# Minibinder replacements at the surface of ModA

The target was the molybdate-binding protein ModA.

Target sequence: MTFNRRSFGRLAFSIALALAPLSAHAEDAVAKQPVVVFAAASLKNALDAVAKDWTKETGIEVKASYAASSALAKQLEQAAPADIFISADVPWMDYVADKKLIVPESRMDLLGNSLVLVAGPGWTKGDVELKQGVDLAGLLGDGRLAMGEPSSVPAGKYGKAALTKLGVWDAVSPKVAGAENVRAALALVSRGEAPLGIVYKTDAAADPSVKIVGTFPEDSHAPIIYPEAKMLSSKNPNADAFLKRLSSASAKTAFEAAGFTVVAPAVGN

Starting minibinder sequence: MKEYMVEPKDENMTHAFIQEEDGSYILFLIKDGEFYKYKVKSVKEALKVLRKYYPKFEVYEMLFDDDDFLGEIPVNLKEYE

Co-folded model of the target and the binder:
Amino acid sequence: MTFNRRSFGRLAFSIALALAPLSAHAEDAVAKQPVVVFAAASLKNALDAVAKDWTKETGIEVKASYAASSALAKQLEQAAPADIFISADVPWMDYVADKKLIVPESRMDLLGNSLVLVAGPGWTKGDVELKQGVDLAGLLGDGRLAMGEPSSVPAGKYGKAALTKLGVWDAVSPKVAGAENVRAALALVSRGEAPLGIVYKTDAAADPSVKIVGTFPEDSHAPIIYPEAKMLSSKNPNADAFLKRLSSASAKTAFEAAGFTVVAPAVGN
Amino acid sequence: MKEYMVEPKDENMTHAFIQEEDGSYILFLIKDGEFYKYKVKSVKEALKVLRKYYPKFEVYEMLFDDDDFLGEIPVNLKEYE
């Protein structure tokens, strides 16, 4: 504990009086700065699993902040201290890239997903065929359609585009309950506060209290892509290693187990 | 420069960050899906803002010598009451 240019050394034992006992890894082991990841809310379960295995293998913690990519991008624009950004859509990664906030060479499309309609515990009307002109507003009755805020949250933008393509957005939009992120939308359905919601397939898989009642046609929205990148401001020597971990064969297994499509080349690269 | 990481203990909270800047402190916070950046005079003031919204969290001081990370120390929140 005496290897530091600060005054720690002379007090290793007097540290006990100062404010020791120190945290669990305070010694001369290589200081393992935690990797700060700003990640789309839909990644929570899968990224937590990848991070847990990473930490077990390396001793390096991952501190992931999950929110809508829109909120994360705005926070990054204001210089919030993150090492890695993972967006649920291309436009929010483009936003931070256009502001010169990422290392351009580090940007990679990592994952894909599917957009689904989920029903809560009290739903009795069966499956919904999501085709041109579907009467989703009629199916909702007095209930709300939970989705991420359509103007900003990636899942909400995908959902609005899909409903617009199907010709039903104008009828449905007055019934939308906009949520701060896709997992907040999922929770409204899960708790029975909304009878239906628009989330990703992977969100539905993470919550056994909801059921997929329809899958949006792939041509009703832009491809769902999760780009990742390292922040230009990062000085954390562990950031590149975790970014590489996200493309590993073990990470691919974890993402696929959560229901993501892995679009990045894995293993051997 | 002093940096603090706020670890959430509430399912509705994300990580927050407190950073010393030019004799003041900046609190970075996402609340209710919106980004906030508070300029405050002290860590105590930053914690007061956080307590207004969240009943449970932990705080760690992130220790650096220049860019070299040295470790983290839990902050005793009772000392800031």

All structures and outcomes here were computed, and none was confirmed by experiment.

## The surface around target Lys63 and Pro34

Round 1 changed binder His15 to Lys, Phe35 to Tyr and Glu72 to Asp. His15 had rested on target Lys63 and hydrogen-bonded to the Ala64 backbone, Phe35 had covered target Lys74, Gln75 and Gln78, and Glu72 had grazed target Pro34. Carrying these replacements, the binder was predicted to bind far worse than the starting design, which remained the current lead. The variant had no reliable placement, and the loss could not be assigned to any one replacement.

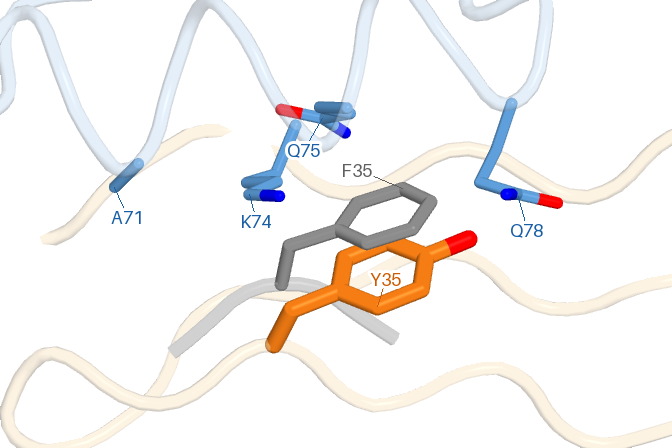
Binder Phe35 to Tyr, with the old side chain in gray, the new one in orange, and target Ala71, Lys74, Gln75 and Gln78 in blue. In every panel, a dashed line is a polar contact in that particular model; only those that persist from model to model count as bonds in the text.

Round 2 changed Glu7 to Arg in the binder's first strand, where the glutamate had formed a salt bridge with target Lys63. As a result, much predicted affinity was lost, and Glu7 stayed. No dependable pose emerged, but exchanging an acid for a base beside a lysine probably turned attraction into repulsion.

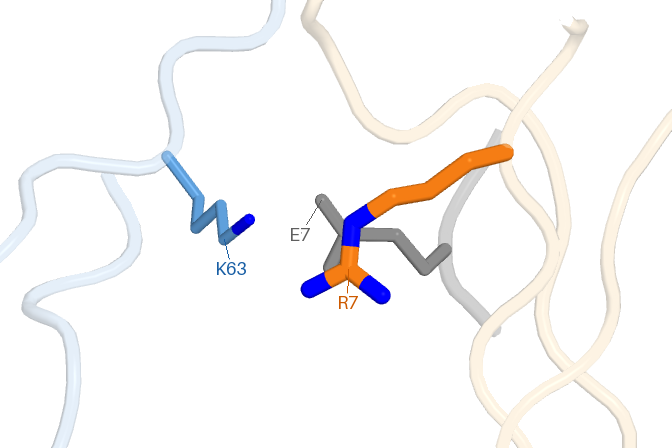
Binder Glu7 to Arg, shown with target Lys63.

Round 3 changed Glu72 to Ala in the binder's sixth strand, where the glutamate had only brushed target Pro34. The prediction was for greatly weakened binding relative to the current lead, which was kept. The variant could not be placed with confidence, and so faint an original contact did not explain so large a loss.

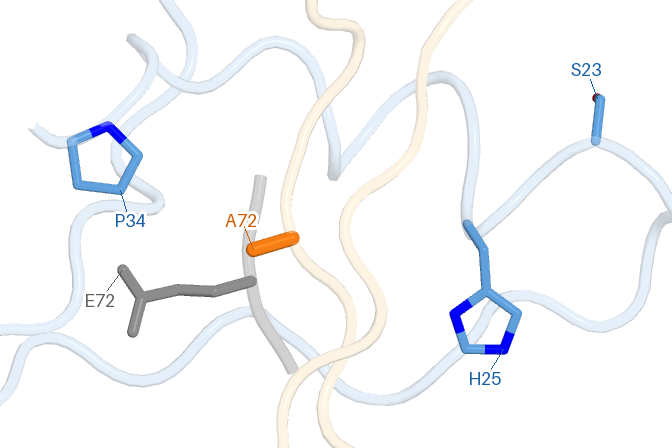
Binder Glu72 to Ala, shown with target Ser23, His25 and Pro34.

Round 4 combined binder Met5 to Leu, Leu29 to Arg and Phe69 to Val. Met5 had leaned on target Lys63, Leu29 had just reached target Gln75, and Phe69 had lain along target Ala31, Lys32, Gln33 and Pro34. In comparison to the current lead, this binder showed a large loss of predicted affinity and was dropped. Its pose was uncertain. Valine may have been too small to cover the surface under the ring, though either other replacement could have been responsible.

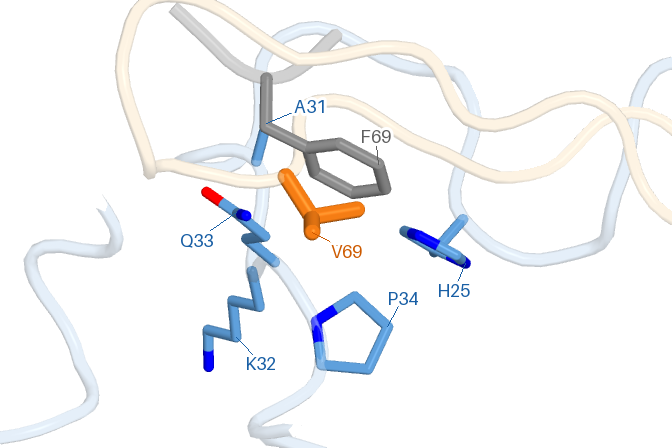
Binder Phe69 to Val, with the variant laid onto the earlier design's pose beside target His25, Ala31, Lys32, Gln33 and Pro34.

Round 5 changed binder His15 to Asn, Phe35 to Trp and Leu70 to Ile. His15 had met target Lys63 and Ala64, Phe35 had sat on the target helix bearing Gln75, and Leu70 had skimmed target Asn4, Ala26 and Ala31. The prediction made this likely a far poorer binder than the current lead, and it was set aside. No trustworthy contacts could be read. As in round 1, His15 and Phe35 had changed together, so their roles could not be separated.

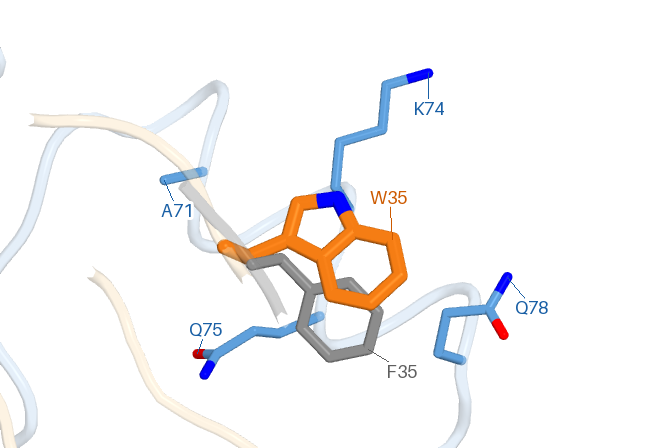
Binder Phe35 to Trp, shown with target Ala71, Lys74, Gln75 and Gln78.

## The target-facing side of the binder's strands

Round 6 changed Asp65 to Phe in the binder's fifth strand, where the aspartate had made no lasting target contact. Carrying this replacement, the binder was predicted to bind worse than the current lead, so Asp65 stayed. The new ring only grazed target Phe13. In a shifted pose, the binder's His15 backbone hydrogen-bonded to target Ser65, and binder Phe28 and Lys37 settled against target Gln78. These added contacts did not account for the decline.

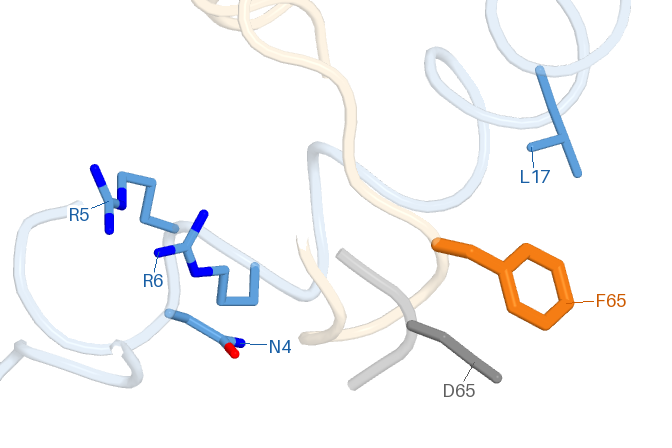
Binder Asp65 to Phe, shown with target Asn4, Arg5, Arg6 and Leu17.

Round 7 changed Phe17 to Ile in the binder's second strand. The ring had nestled against target Val36, Phe38 and Pro81. As a result of the replacement, predicted affinity was lost, and Phe17 was retained. The binder took a different pose, in which Ile17 had no consistent target partner. Hydrophobicity alone seemed insufficient, as this nonpolar patch probably needed the reach and flat face of the ring.

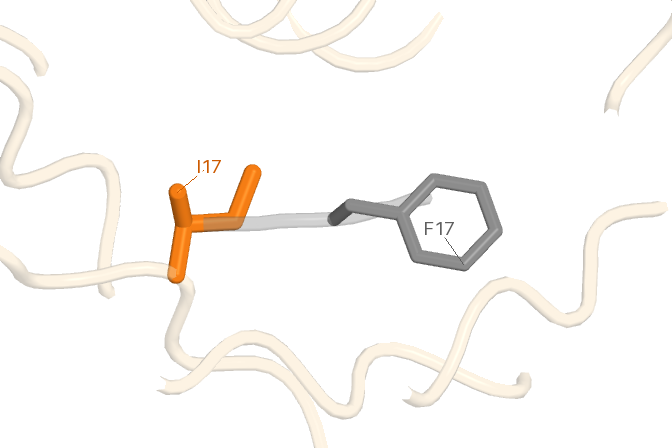
Binder Phe17 to Ile, with the old binder laid onto the new pose and no target residue near enough to draw.

Round 8 changed binder Glu7 to Gln, putting a neutral amide in place of the acid that had paired with target Lys63. Modelled binding was weakened relative to the current lead, which stood. Gln7 scarcely reached the lysine, while a shift brought binder Phe28 and Lys37 against target Gln78. Because glutamine nearly matches glutamate in shape, the loss pointed to the missing negative charge.

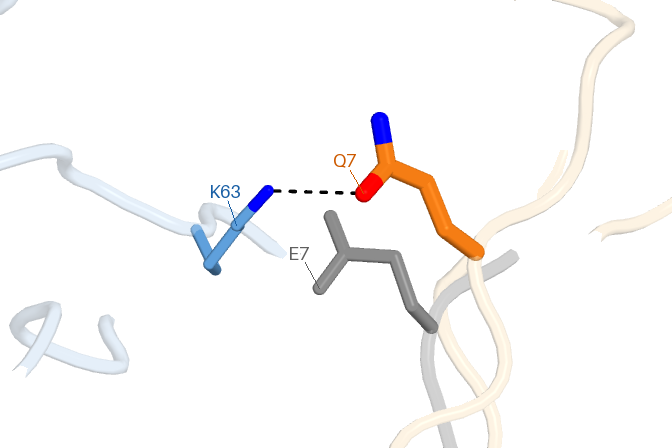
Binder Glu7 to Gln, shown with target Lys63.

Round 9 combined binder Ile30 to Ser, Asp67 to Asn and Phe69 to Gln. Ile30 had pressed against target Ala67, Leu72 and Gln75, Asp67 had formed a salt bridge with target Lys235, and Phe69 had covered target Ala31 through Pro34. Compared with the current lead, the variant showed a large loss of computed affinity and was discarded. It found no convincing pose. Removing nonpolar bulk or the charge pair could each have been costly, but neither was tested alone.

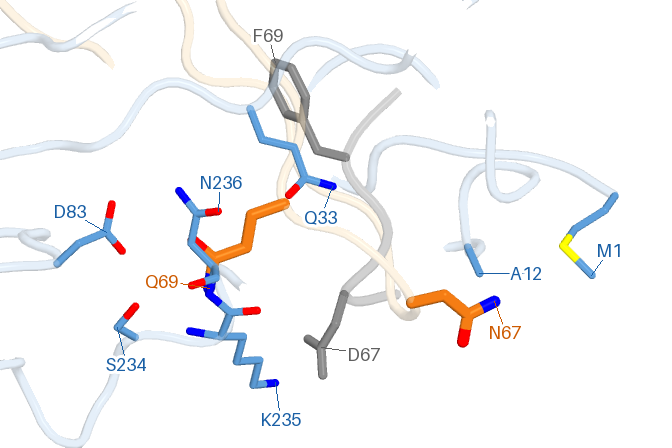
Binder Phe69 to Gln and Asp67 to Asn, shown with target Met1, Ala12, Gln33, Asp83, Ser234, Lys235 and Asn236.

Round 10 changed binder Glu7 to Met, again at the salt bridge to target Lys63. This was expected to be a far poorer binder than the current lead and was not kept. Its position on the target was unresolved. Arginine, glutamine and methionine had all fallen short, suggesting that neither length nor polarity could substitute for the acid.

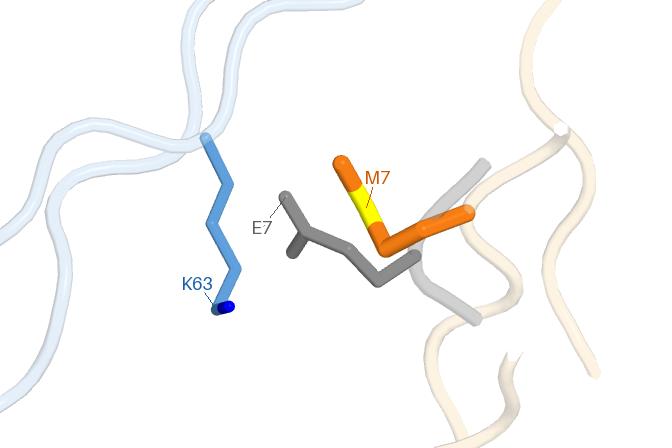
Binder Glu7 to Met, shown with target Lys63.

Round 11 changed Phe28 to Leu in the binder's third strand, where the ring had rested on the target loop of Ala79, Ala80 and Pro81. Carrying Leu28, the binder was predicted to bind better and became the current lead. The pose shifted, and the leucine fitted against target Gln78 and Ala80. Binder Glu3 reached target Pro81, binder Phe17 met target Ala80, and binder Lys37 hydrogen-bonded to target Gln78. Meanwhile, binder Phe17 and Ile30 lost their packing with target Val36 and Ala67, respectively. The smaller hydrophobic side chain may have let the strands seat more comfortably against this loop.

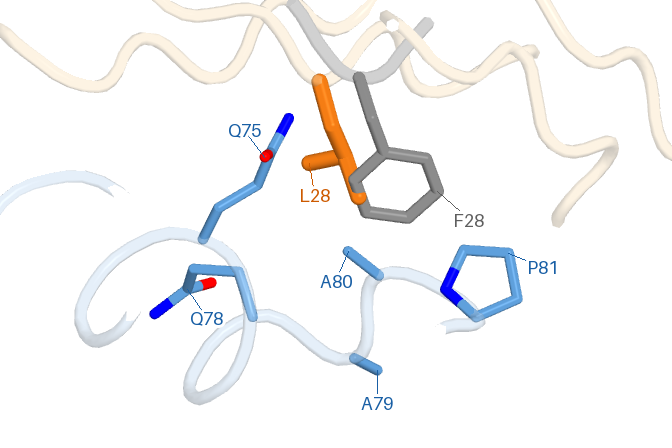
Binder Phe28 to Leu, shown with target Gln75, Gln78, Ala79, Ala80 and Pro81.

## The binder's loops and surrounding strands

Round 12 changed Thr14 to Tyr in a loop of the Leu28 binder. The threonine had hydrogen-bonded to the backbone of target Tyr66. As a result of the replacement, predicted affinity fell sharply, and the current lead was kept. No reliable complex was obtained, but a bulky ring may have crowded a loop lying close to the target backbone.

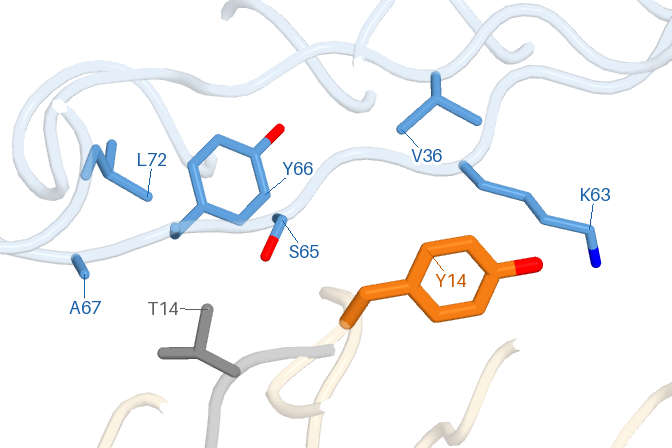
Binder Thr14 to Tyr, with the variant laid onto the earlier design's pose beside target Val36, Lys63, Ser65, Tyr66, Ala67 and Leu72.

Round 13 combined binder Gln19 to Asp, Phe35 to Leu and Phe64 to Gln. Gln19 had lightly touched target Ala79 and Pro81, Phe35 had spanned target Lys74, Gln75 and Gln78, and Phe64 had leaned on target Gln33. Predicted binding was greatly weakened relative to the current lead, so none was carried forward. The pose was indeterminate. Lost aromatic surface was a plausible cause, as was the new charge near a nonpolar target loop.

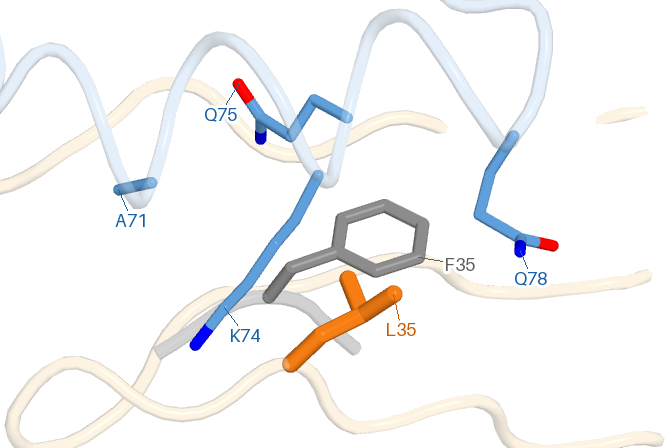
Binder Phe35 to Leu, shown with target Ala71, Lys74, Gln75 and Gln78.

Round 14 changed binder Thr14 to Gly, Gln19 to Leu and Gly33 to Asn. Thr14 had bonded to the target Tyr66 backbone, Gln19 had brushed target Ala79 and Pro81, and Gly33 had grazed target Ala71 and Glu180. In comparison to the current lead, this binder showed a gain in predicted affinity and took its place.

In the shifted pose, Gly14 only skimmed target Ser65, Tyr66 and Ala67, while Leu19 lay against target Pro81. Asn33 hydrogen-bonded to target Ser70 and Ser152 and rested against target Val153 and Glu180. Binder Glu11 also reached target Lys44, and binder Asn12 met target Ala184 while bonding through its backbone to target Asn181. A more flexible loop, better nonpolar packing and new hydrogen bonds may each have helped, but no replacement was isolated.

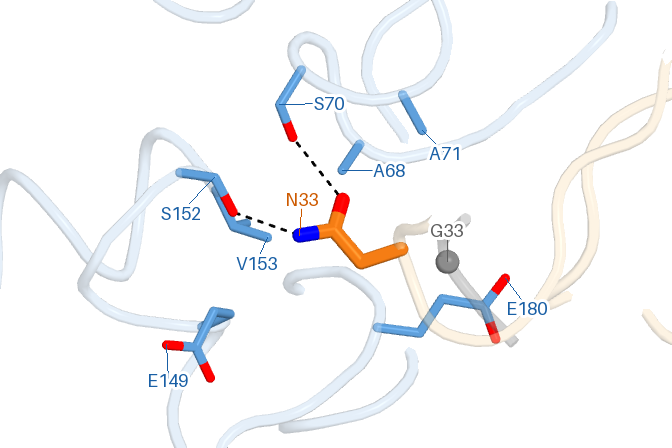
Binder Gly33 to Asn, shown with target Ala68, Ser70, Ala71, Glu149, Ser152, Val153 and Glu180.

Round 15 changed Met62 to Ile in the binder's fifth strand, where the methionine had lain against target Pro34. By prediction, this was likely a far poorer binder than the current lead, so Met62 stayed. Ile62 held no stable target contact, and the pose shifted, bringing binder Phe64 against target Arg6. The shorter, branched side chain probably could not reach the proline as flexible methionine had.

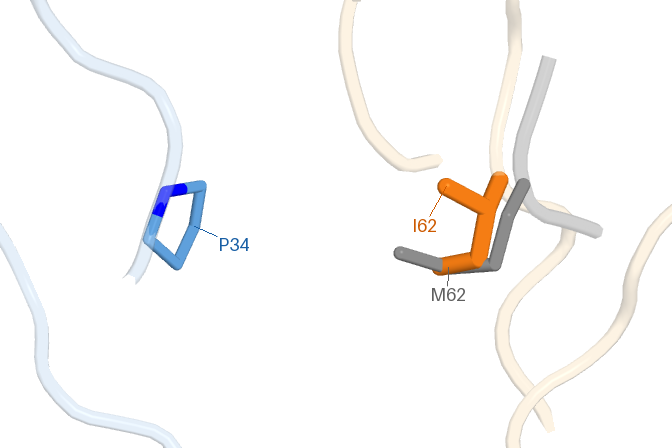
Binder Met62 to Ile, shown with target Pro34.

## The interface as a whole

The best design came from round 14 and carried Thr14 to Gly, Gln19 to Leu, Phe28 to Leu and Gly33 to Asn. It was predicted to bind far better than the start, with a confidently modelled interface.

Final minibinder sequence: MKEYMVEPKDENMGHAFILEEDGSYILLLIKDNEFYKYKVKSVKEALKVLRKYYPKFEVYEMLFDDDDFLGEIPVNLKEYE

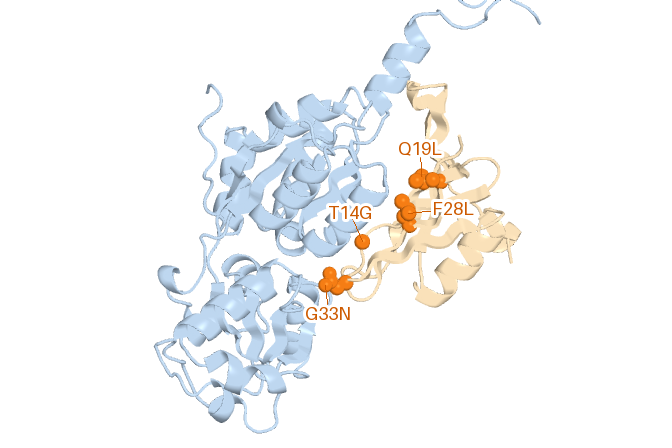
The whole final complex, with the target in pale blue, the binder in pale orange and the side chains that differ from the start as orange spheres.

The clearest preferences came from single replacements. The predictions favored an acid at binder position 7 opposite target Lys63, an aromatic ring at 17 against target Phe38 and Pro81, leucine over phenylalanine at 28 beside target Gln78 and Ala80, and a long, flexible methionine at 62 on target Pro34. They also favored keeping binder Glu72, which looked peripheral at first but formed a salt bridge with target Lys63 in the final complex.

Grouped replacements gave less certain guidance. The predictions favored a set of glycine at binder position 14, nonpolar leucine at 19 by target Pro81, and hydrogen-bonding asparagine at 33 by target Ser70 and Ser152. They were also consistent with keeping binder Met5, His15, Ile30, Asp67 and the phenylalanines at 35, 64 and 69.

On the binder, the predictions argued against neutralizing or reversing the charge at position 7, using isoleucine at 17 or 62, and adding a bulky ring at 14 or 65.